Target sequence, RNA pyrophosphohydrolase from an Alphaproteobacteria bacterium: MSETAAELARRVAALQYRRNVGMMLLDPAGLVLVGHRVDTKADAWQMPQGGIDDGEEPEQALWRELKEEVGTDKATVLARARDWMPYDFPLDLQPGLWGGRFRGQTQMWFLLRFTGTDADLALDIHEREFTHTRWVRPEELPGLVVGFKRDTYRKVLQEFAPYLRGPSVNTD

Starting binder, a 64-residue minibinder: MKFTKKERVQLIYSLVDKYQSPASEETIEMLIDFGLNQTPKEFNEFIEFLDDVFKKEYLERLKQ

Here is the predicted structure of the unmutated complex.
């Protein structure tokens, strides 16, 4: 007996999101750290992110994931996003059709200032996630990521915009 | 079983290849992003789920 579309939509709407933290890490020049994932066929980059474990608060997961993926804790938190930023699985892959637990993922984003140097970055302290990293201008981010991340990255840029605007050029 | 992050990516691509999935690159990258976010237990459930879905879709494509 097949579900109606309305019944499926209600069941999917009742499913939880898998919680995740994202981190926008700024260097002293205002550039943002991005990494290229291991074994991806896409020529695409992403800011560090990771799942929140059961029993963790988002900030606990932030520091754990930063250390695991980037190899350092030399940073300070400048801001936390006001709202979670979810994405759903495509409708044809919705877990409600197949008995899965989650409708998609939701991310809490943090803005960090990096207080170390490039020598402090270690991609292999824990299980390697990135093959290598780059520091990029914030405005480059939407063009560097895979399509499904673009809207989220635009929201992150908008959320943290007050911290991303450089000072006025002060000529002496 | 516990898979490294590299192995998780490889497994997802291998299922796409195994069942000749027509999933778009964007969909595959979304599945990978989600799969990397899982605990080991959650990932094992997720990969078994994907295997079932892709297999069912493959078998349906073989019917005419």

The site combined a polar patch around the target's Arg37, Gln49, Tyr87, Gln105 and Lys149 with a largely nonpolar stretch including Phe89, Pro90, Trp98 and Phe148. The binder's helix 2 lay across both. Helix 1 met the target's loops at residues 38–41 and 127–129, while helix 3 reached its Arg18, Trp98 and Arg101. Every structure and binding outcome described here was computed, and none was measured.

With I32A in place, predicted binding stayed about level. Ile32, on binder helix 2, had rested against the target's Arg37, which alanine only grazed. Elsewhere, the binder's Tyr13 lost its hydrogen bond to the target's Lys41 backbone, and its Phe49 left the target's Trp98. The branched side chain appeared dispensable, and the starting sequence remained the working design.

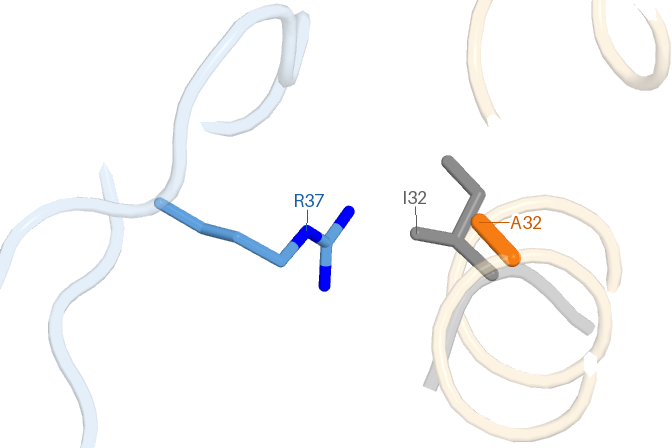
I32A beside the target's Arg37, with the old side chain in gray, the new one in orange and target residues in blue. The close-ups each come from a single predicted structure, whose polar contacts are dashed; the text goes by what most predictions agree on, which may be fewer bonds.

The K5V variant's predicted affinity for the target was roughly maintained. Lys5, on helix 1, had touched the target's Glu127 and formed a salt bridge with Glu129. Valine gave up the charge but touched both glutamates, and the binder's Leu36 also reached Glu129. Either the salt bridge was worth little or the added packing offset its loss. Lys5 was retained.

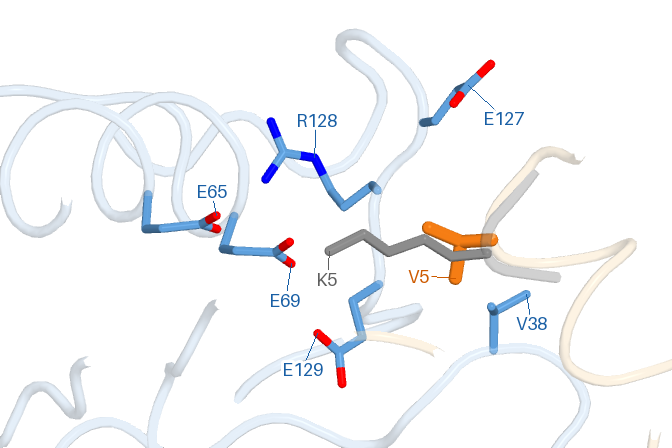
K5V with the target's Glu127, Arg128 and Glu129.

For E29Y, the computed call was no real difference. Glu29, on helix 2, had made a salt bridge with the target's Arg37 and a hydrogen bond with Thr40. Tyrosine lost these, kept the contacts with Ala42 and Val146, and lay against Arg37, Ala44 and Phe148. The binder's Asp33 took over the pairing with Arg37, which may have helped make the exchange an even one. The substitution was not adopted.

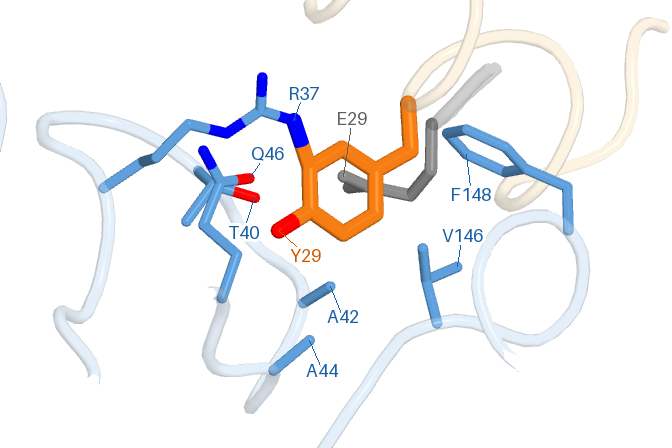
E29Y with the target's Arg37, Thr40, Ala42, Ala44, Val146 and Phe148.

In the L36M variant, the binder's modelled hold on the target was essentially unchanged. Leu36, on helix 2, had only brushed the target's Arg37, whereas the longer, flexible methionine reached both Arg37 and Glu129. The binder's Val53 also met the target's Gly96, while its Asn37 lost packing against Gln105. Extra nonpolar contact with charged residues seemed to offer little, and leucine stayed.

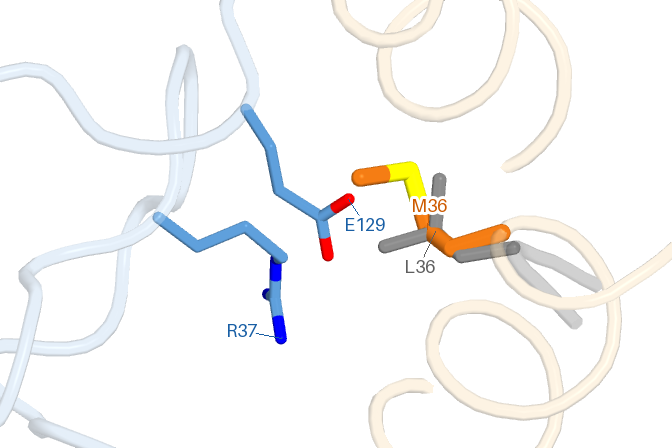
L36M with the target's Arg37 and Glu129.

The L31I variant was predicted to bind about as tightly as the working design. Leu31, on helix 2, had contacted the target's Phe89, and isoleucine contacted Leu97 and Trp98 instead. One hydrophobic contact surface had been swapped for another, apparently of similar value, so Leu31 was kept.

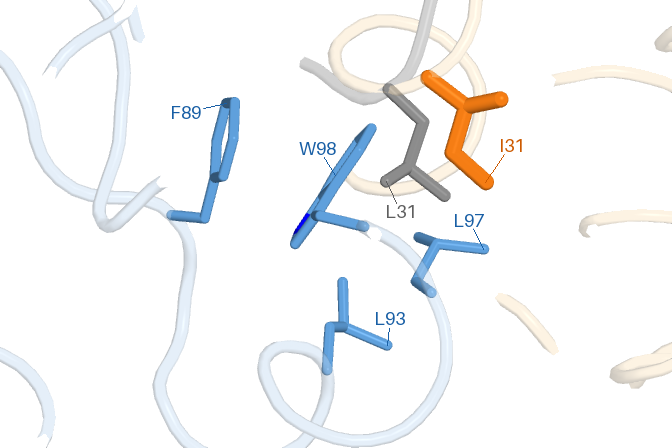
L31I with the target's Phe89, Leu93, Leu97 and Trp98.

For predicted binding, N37S was of little consequence. The binder's Asn37, at the end of helix 2, had hydrogen-bonded to the target's Asn20 and Gln105 and sat against Gly50 and Gln105, while its backbone bonded to Arg18. Serine preserved only the bonds to Arg18 and Gln105, and the binder's Gln10 lost its bond to the target's Asp39. The amide's additional contacts therefore seemed to add little. The working design did not change.

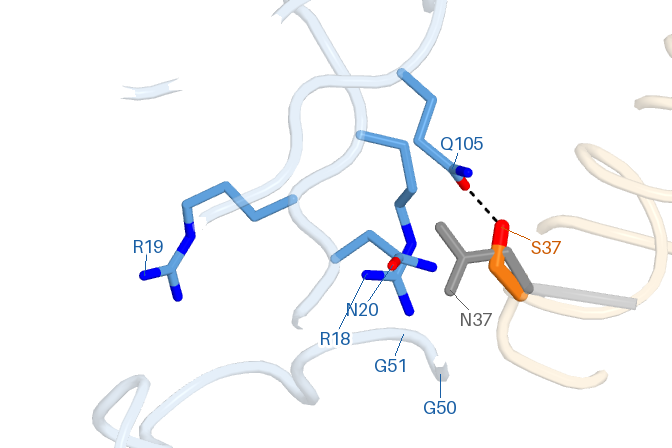
N37S with the target's Arg18, Asn20, Gly50 and Gln105.

With D33L in place, predicted binding fell steeply. Asp33, on helix 2, had hydrogen-bonded to the target's Gln49, Tyr87 and Gln105, formed a salt bridge with Lys149 and touched Phe148. The leucine variant could not be placed reliably on the target, so its contacts were unknown. Leucine has neither charge nor side-chain hydrogen-bonding groups, and it probably left this polar pocket without a partner. Aspartate stayed.

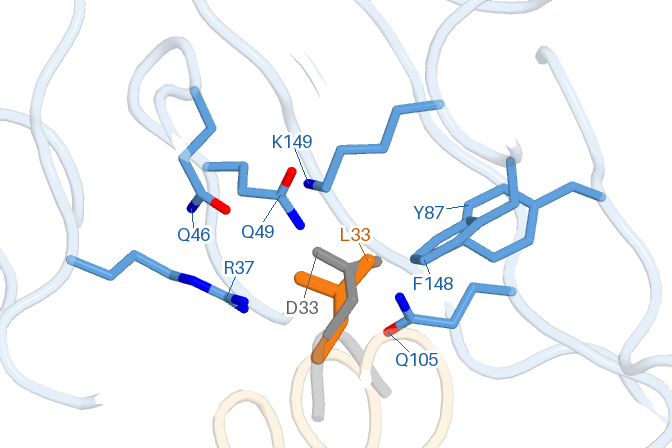
D33L with the target's Gln49, Tyr87, Gln105, Phe148 and Lys149.

The T27V variant's predicted affinity increased. Threonine and valine at this helix 2 position both made only glancing contact with the target's Pro90 and Leu93. Elsewhere, the binder's Phe49 gained the target's Pro95, and its Glu57 came near the like-charged Asp92. Exchanging a hydroxyl for a methyl may have suited the nonpolar surroundings, but the local contacts did not explain the gain. T27V was carried into the working design.

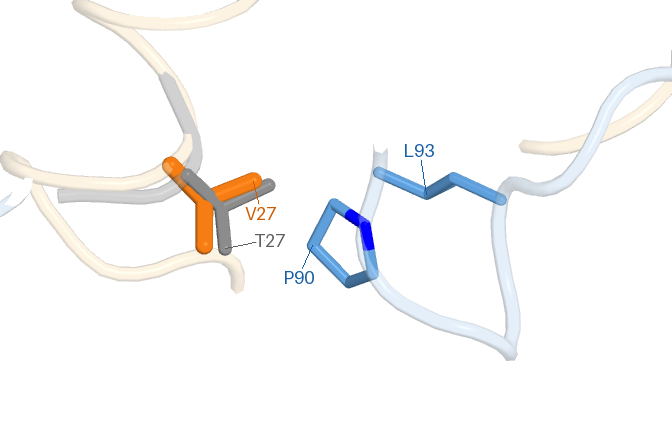
T27V with the target's Pro90 and Leu93.

For F34R, the computed call was much worse. Phe34, on helix 2, had nestled among the target's Arg18, Phe89 and Phe102. With arginine there, no dependable binding arrangement emerged. The likely cause was the loss of aromatic packing, together with a positive charge introduced beside Arg18. The substitution was dropped.

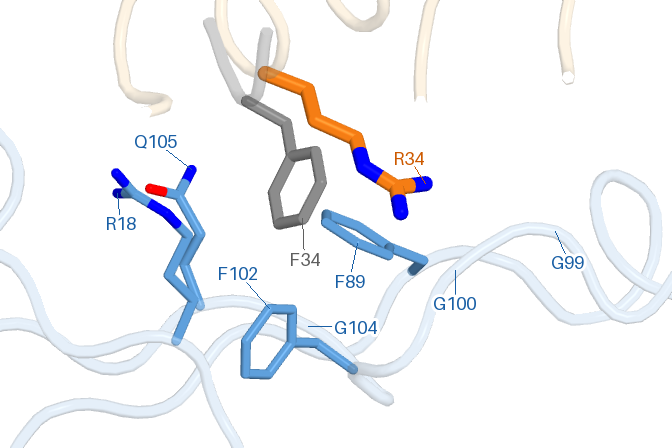
F34R with the target's Arg18, Phe89, Phe102 and Gln105.

In the V53I variant, the predicted hold on the target was about the same. Val53, on helix 3, had leaned against the target's Trp98, and isoleucine did likewise. The extra carbon found no new partner, which was consistent with the flat result. Valine remained.

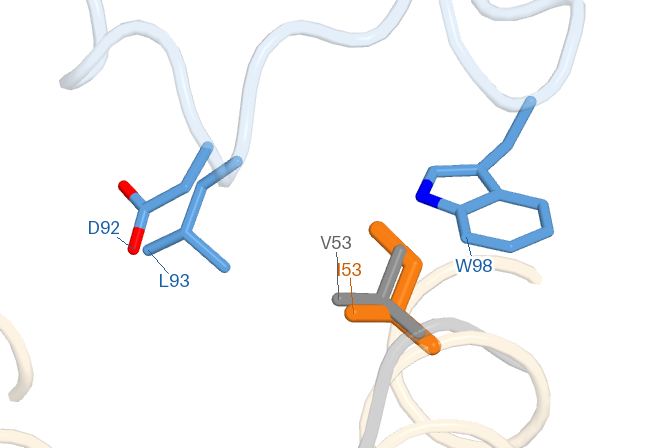
V53I with the target's Asp92, Leu93 and Trp98.

The E26D variant was predicted to bind more tightly than the working design. Glu26, early in helix 2, had touched the target's Gly147 and Phe148 and hydrogen-bonded to the Phe148 backbone. Aspartate kept all of this and added a bond to the Gly147 backbone. These residues begin a target helix, where free backbone NH groups welcome a negative charge, and the shorter side chain probably presented its carboxylate to them better. E26D joined T27V in the working design.

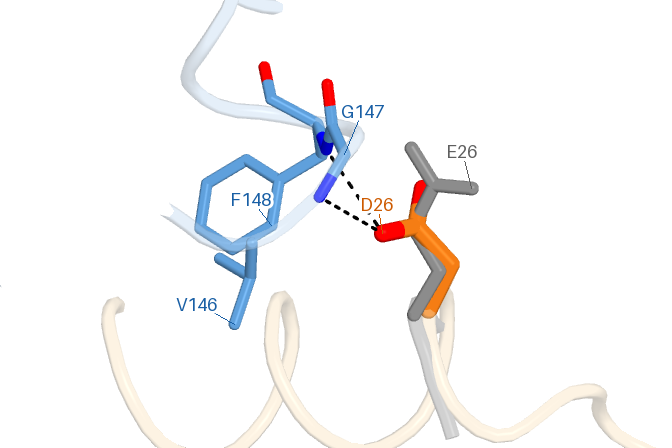
E26D with the target's Val146, Gly147 and Phe148.

For modelled binding, E57A made no appreciable difference. Glu57, on helix 3, had sat near the target's Asp92, a potentially repulsive pairing. Alanine removed the charge and made no consistent contact with the target. Any repulsion had presumably been mild, and the substitution was not taken forward.

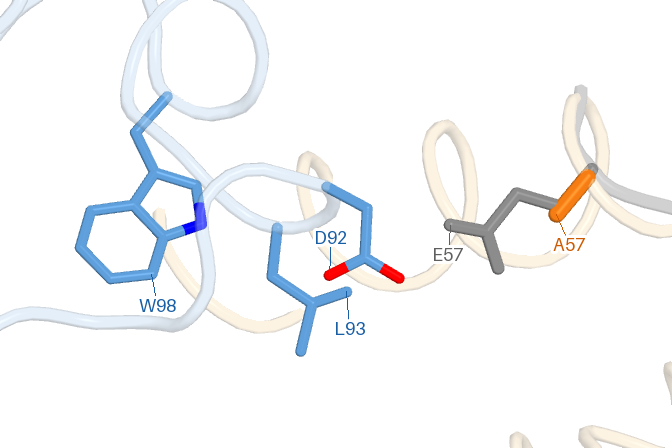
E57A with the target's Asp92, Leu93 and Trp98.

With Q38L in place, predicted binding held roughly steady. Gln38, in the binder's loop between helices 2 and 3, had lain against the target's Arg18, as did leucine. On helix 3, Phe46 gained the target's Trp98 and Phe49 gained Leu97, while Val53 lost Trp98. The amide seemed unnecessary in this arrangement, but leucine offered no advantage, so glutamine stayed.

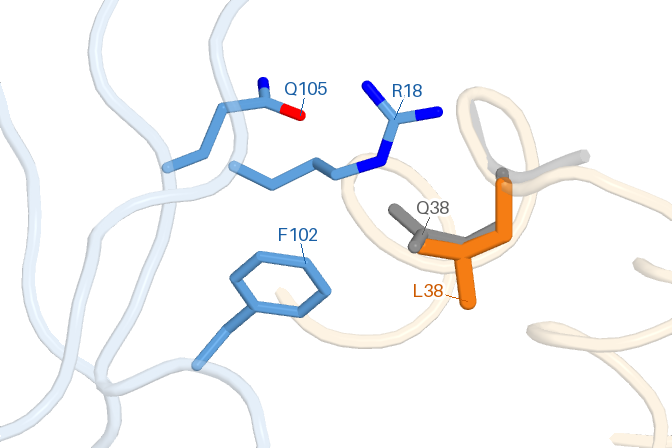
Q38L with the target's Arg18, Phe102 and Gln105.

The E42Q variant's predicted affinity decreased. Glu42, on helix 3, had formed salt bridges with the target's Arg18 and Arg101. Glutamine, similar in size but neutral, made neither and only skimmed Arg18. Further along, the binder's Phe49 gained the target's Gly99, Val53 moved from Trp98 to Gly96, and Glu57 drew away from Asp92. The missing negative charge was the most plausible cause of the decline, and glutamate was kept.

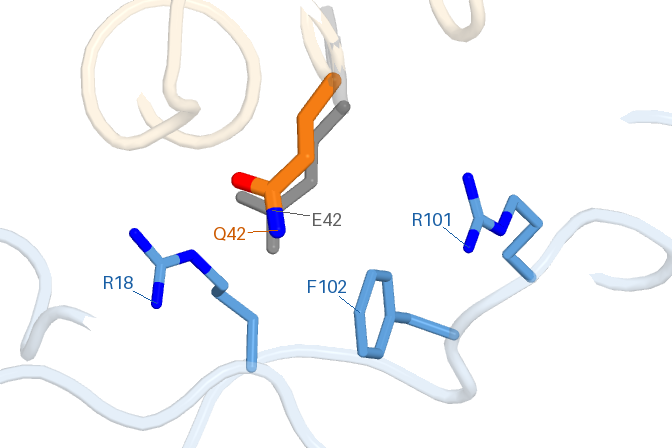
E42Q with the target's Arg18, Arg101 and Phe102.

For E57F, the computed call was little or no difference. In place of the binder glutamate near the target's Asp92, phenylalanine made contact with Asp92 and Leu93. Neither removing the charge nor adding a ring had paid off at position 57, suggesting that it was peripheral to the interface. The working design stood.

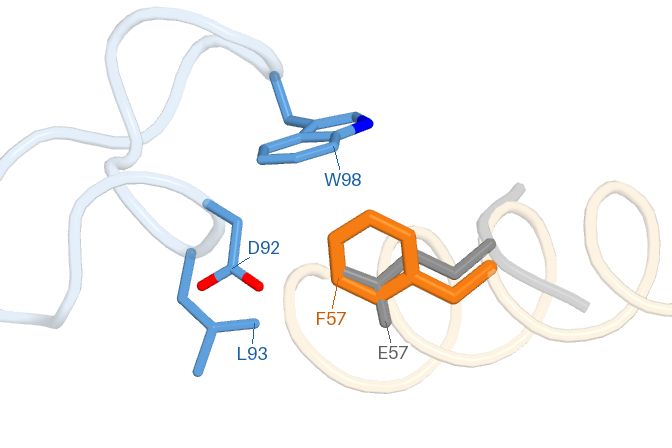
E57F with the target's Asp92, Leu93 and Trp98.

In the N37G variant, the binder's predicted hold on the target was much stronger. By this stage, Asn37 retained only its backbone hydrogen bond to the target's Arg18. Glycine kept that bond and added a backbone bond to Trp98, and the binder shifted on the target. Its Glu25 gained the target's Ala42, Asp33 replaced Glu29 as the partner of Arg37, and Phe34 replaced Met30 against Tyr87. Asp26 lost its packing against Phe148.

Having no side chain, and more backbone freedom, probably let the end of helix 2 settle into a better position. Serine had brought no such gain, although it was tried in an earlier background. N37G was carried forward.

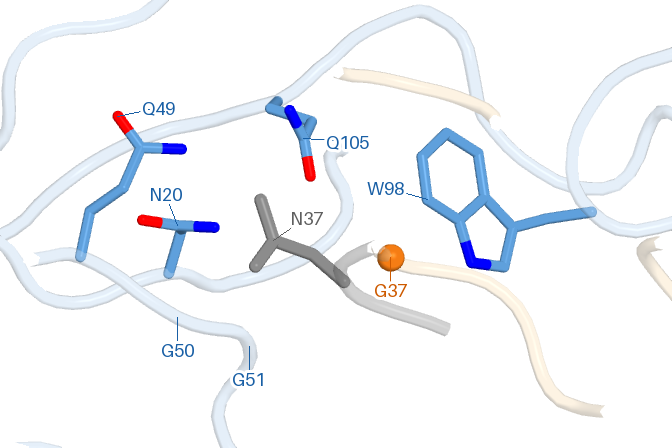
N37G with the target's Asn20, Gly50, Trp98 and Gln105.

The E42F variant was predicted to bind far less tightly than the working design. In the shifted arrangement, the binder's Glu42 had touched the target's Trp98 and paired with Arg101. Phenylalanine lay against Arg101 and Phe102 but could form no salt bridge. Helix 2 partly reverted: Glu29 took the target's Arg37 back from Asp33, Met30 gained Tyr87 and Phe89, and Phe34 lost Tyr87 and Leu97. As with glutamine, the result pointed to a need for negative charge at position 42, and Glu42 stayed.

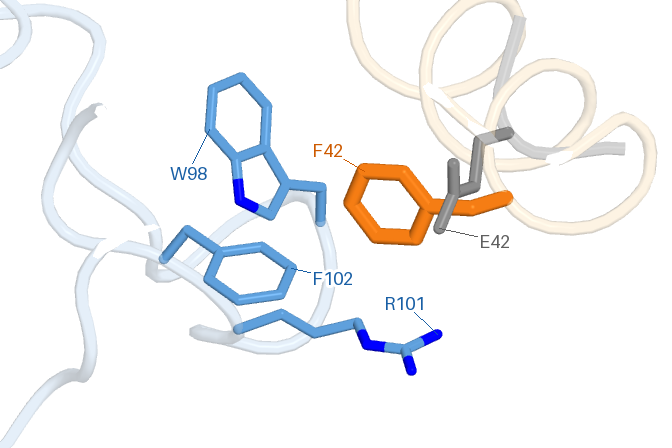
E42F with the target's Trp98, Arg101 and Phe102.

For predicted binding, F49V was harmful. Phe49, on helix 3, had spanned the target's Leu93, Pro95 and Gly96, whereas valine reached only Gly96. The binder's Gly37 also lost its backbone bond to the target's Arg18. Valine was probably too small to cover this nonpolar surface, and phenylalanine was retained.

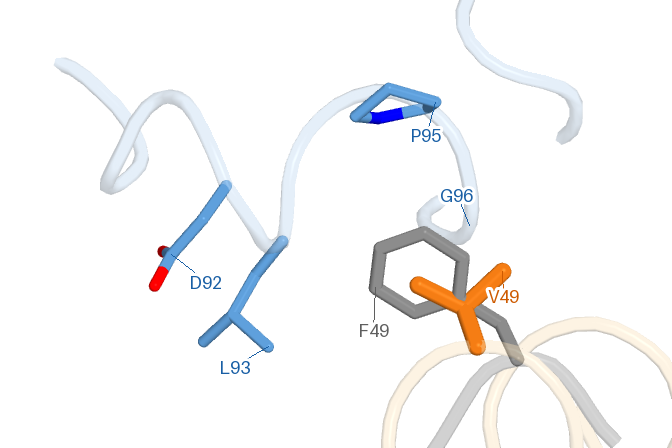
F49V with the target's Leu93, Pro95 and Gly96.

The best design overall was E26D+T27V+N37G. It had a confidently modelled interface and was predicted to bind far better than the starting binder.

Final sequence: MKFTKKERVQLIYSLVDKYQSPASEDVIEMLIDFGLGQTPKEFNEFIEFLDDVFKKEYLERLKQ

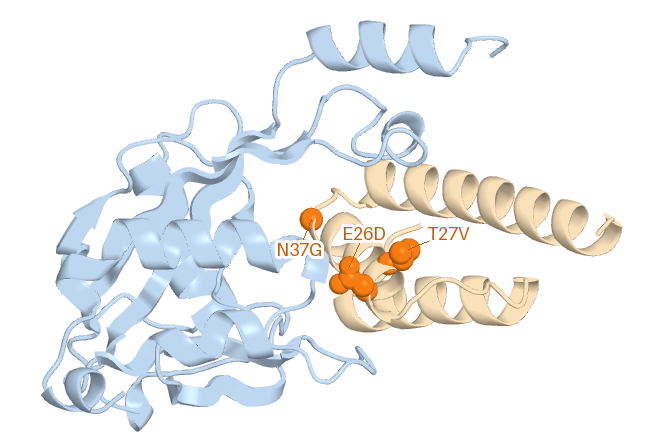
The whole final complex, with the target in pale blue, the binder in pale orange and side chains that differ from the start as orange spheres.

The predictions favored a binder with well-placed acidic side chains. Asp33 ended up between the target's Arg37 and Lys149, Glu42 paired with Arg101, and position 26 did better with aspartate than glutamate against the Gly147–Phe148 backbone. They also favored aromatic rings at binder positions 34 and 49, with Phe34 against the target's Tyr87, Phe89, Leu97 and Trp98, and Phe49 across Leu93, Pro95 and Gly96. Glycine was preferred at binder position 37, where the backbone bonded to the target's Arg18 and Trp98, and valine at 27, for reasons that remained unclear.

The changes to avoid, by these predictions, were a hydrophobic residue at binder position 33, a neutral one at 42, a positive charge at 34 and a smaller side chain at 49. Positions 5, 29, 31, 32, 36, 38, 53 and 57 tolerated the substitutions tried without gaining from them, though all were examined before the binder shifted with N37G.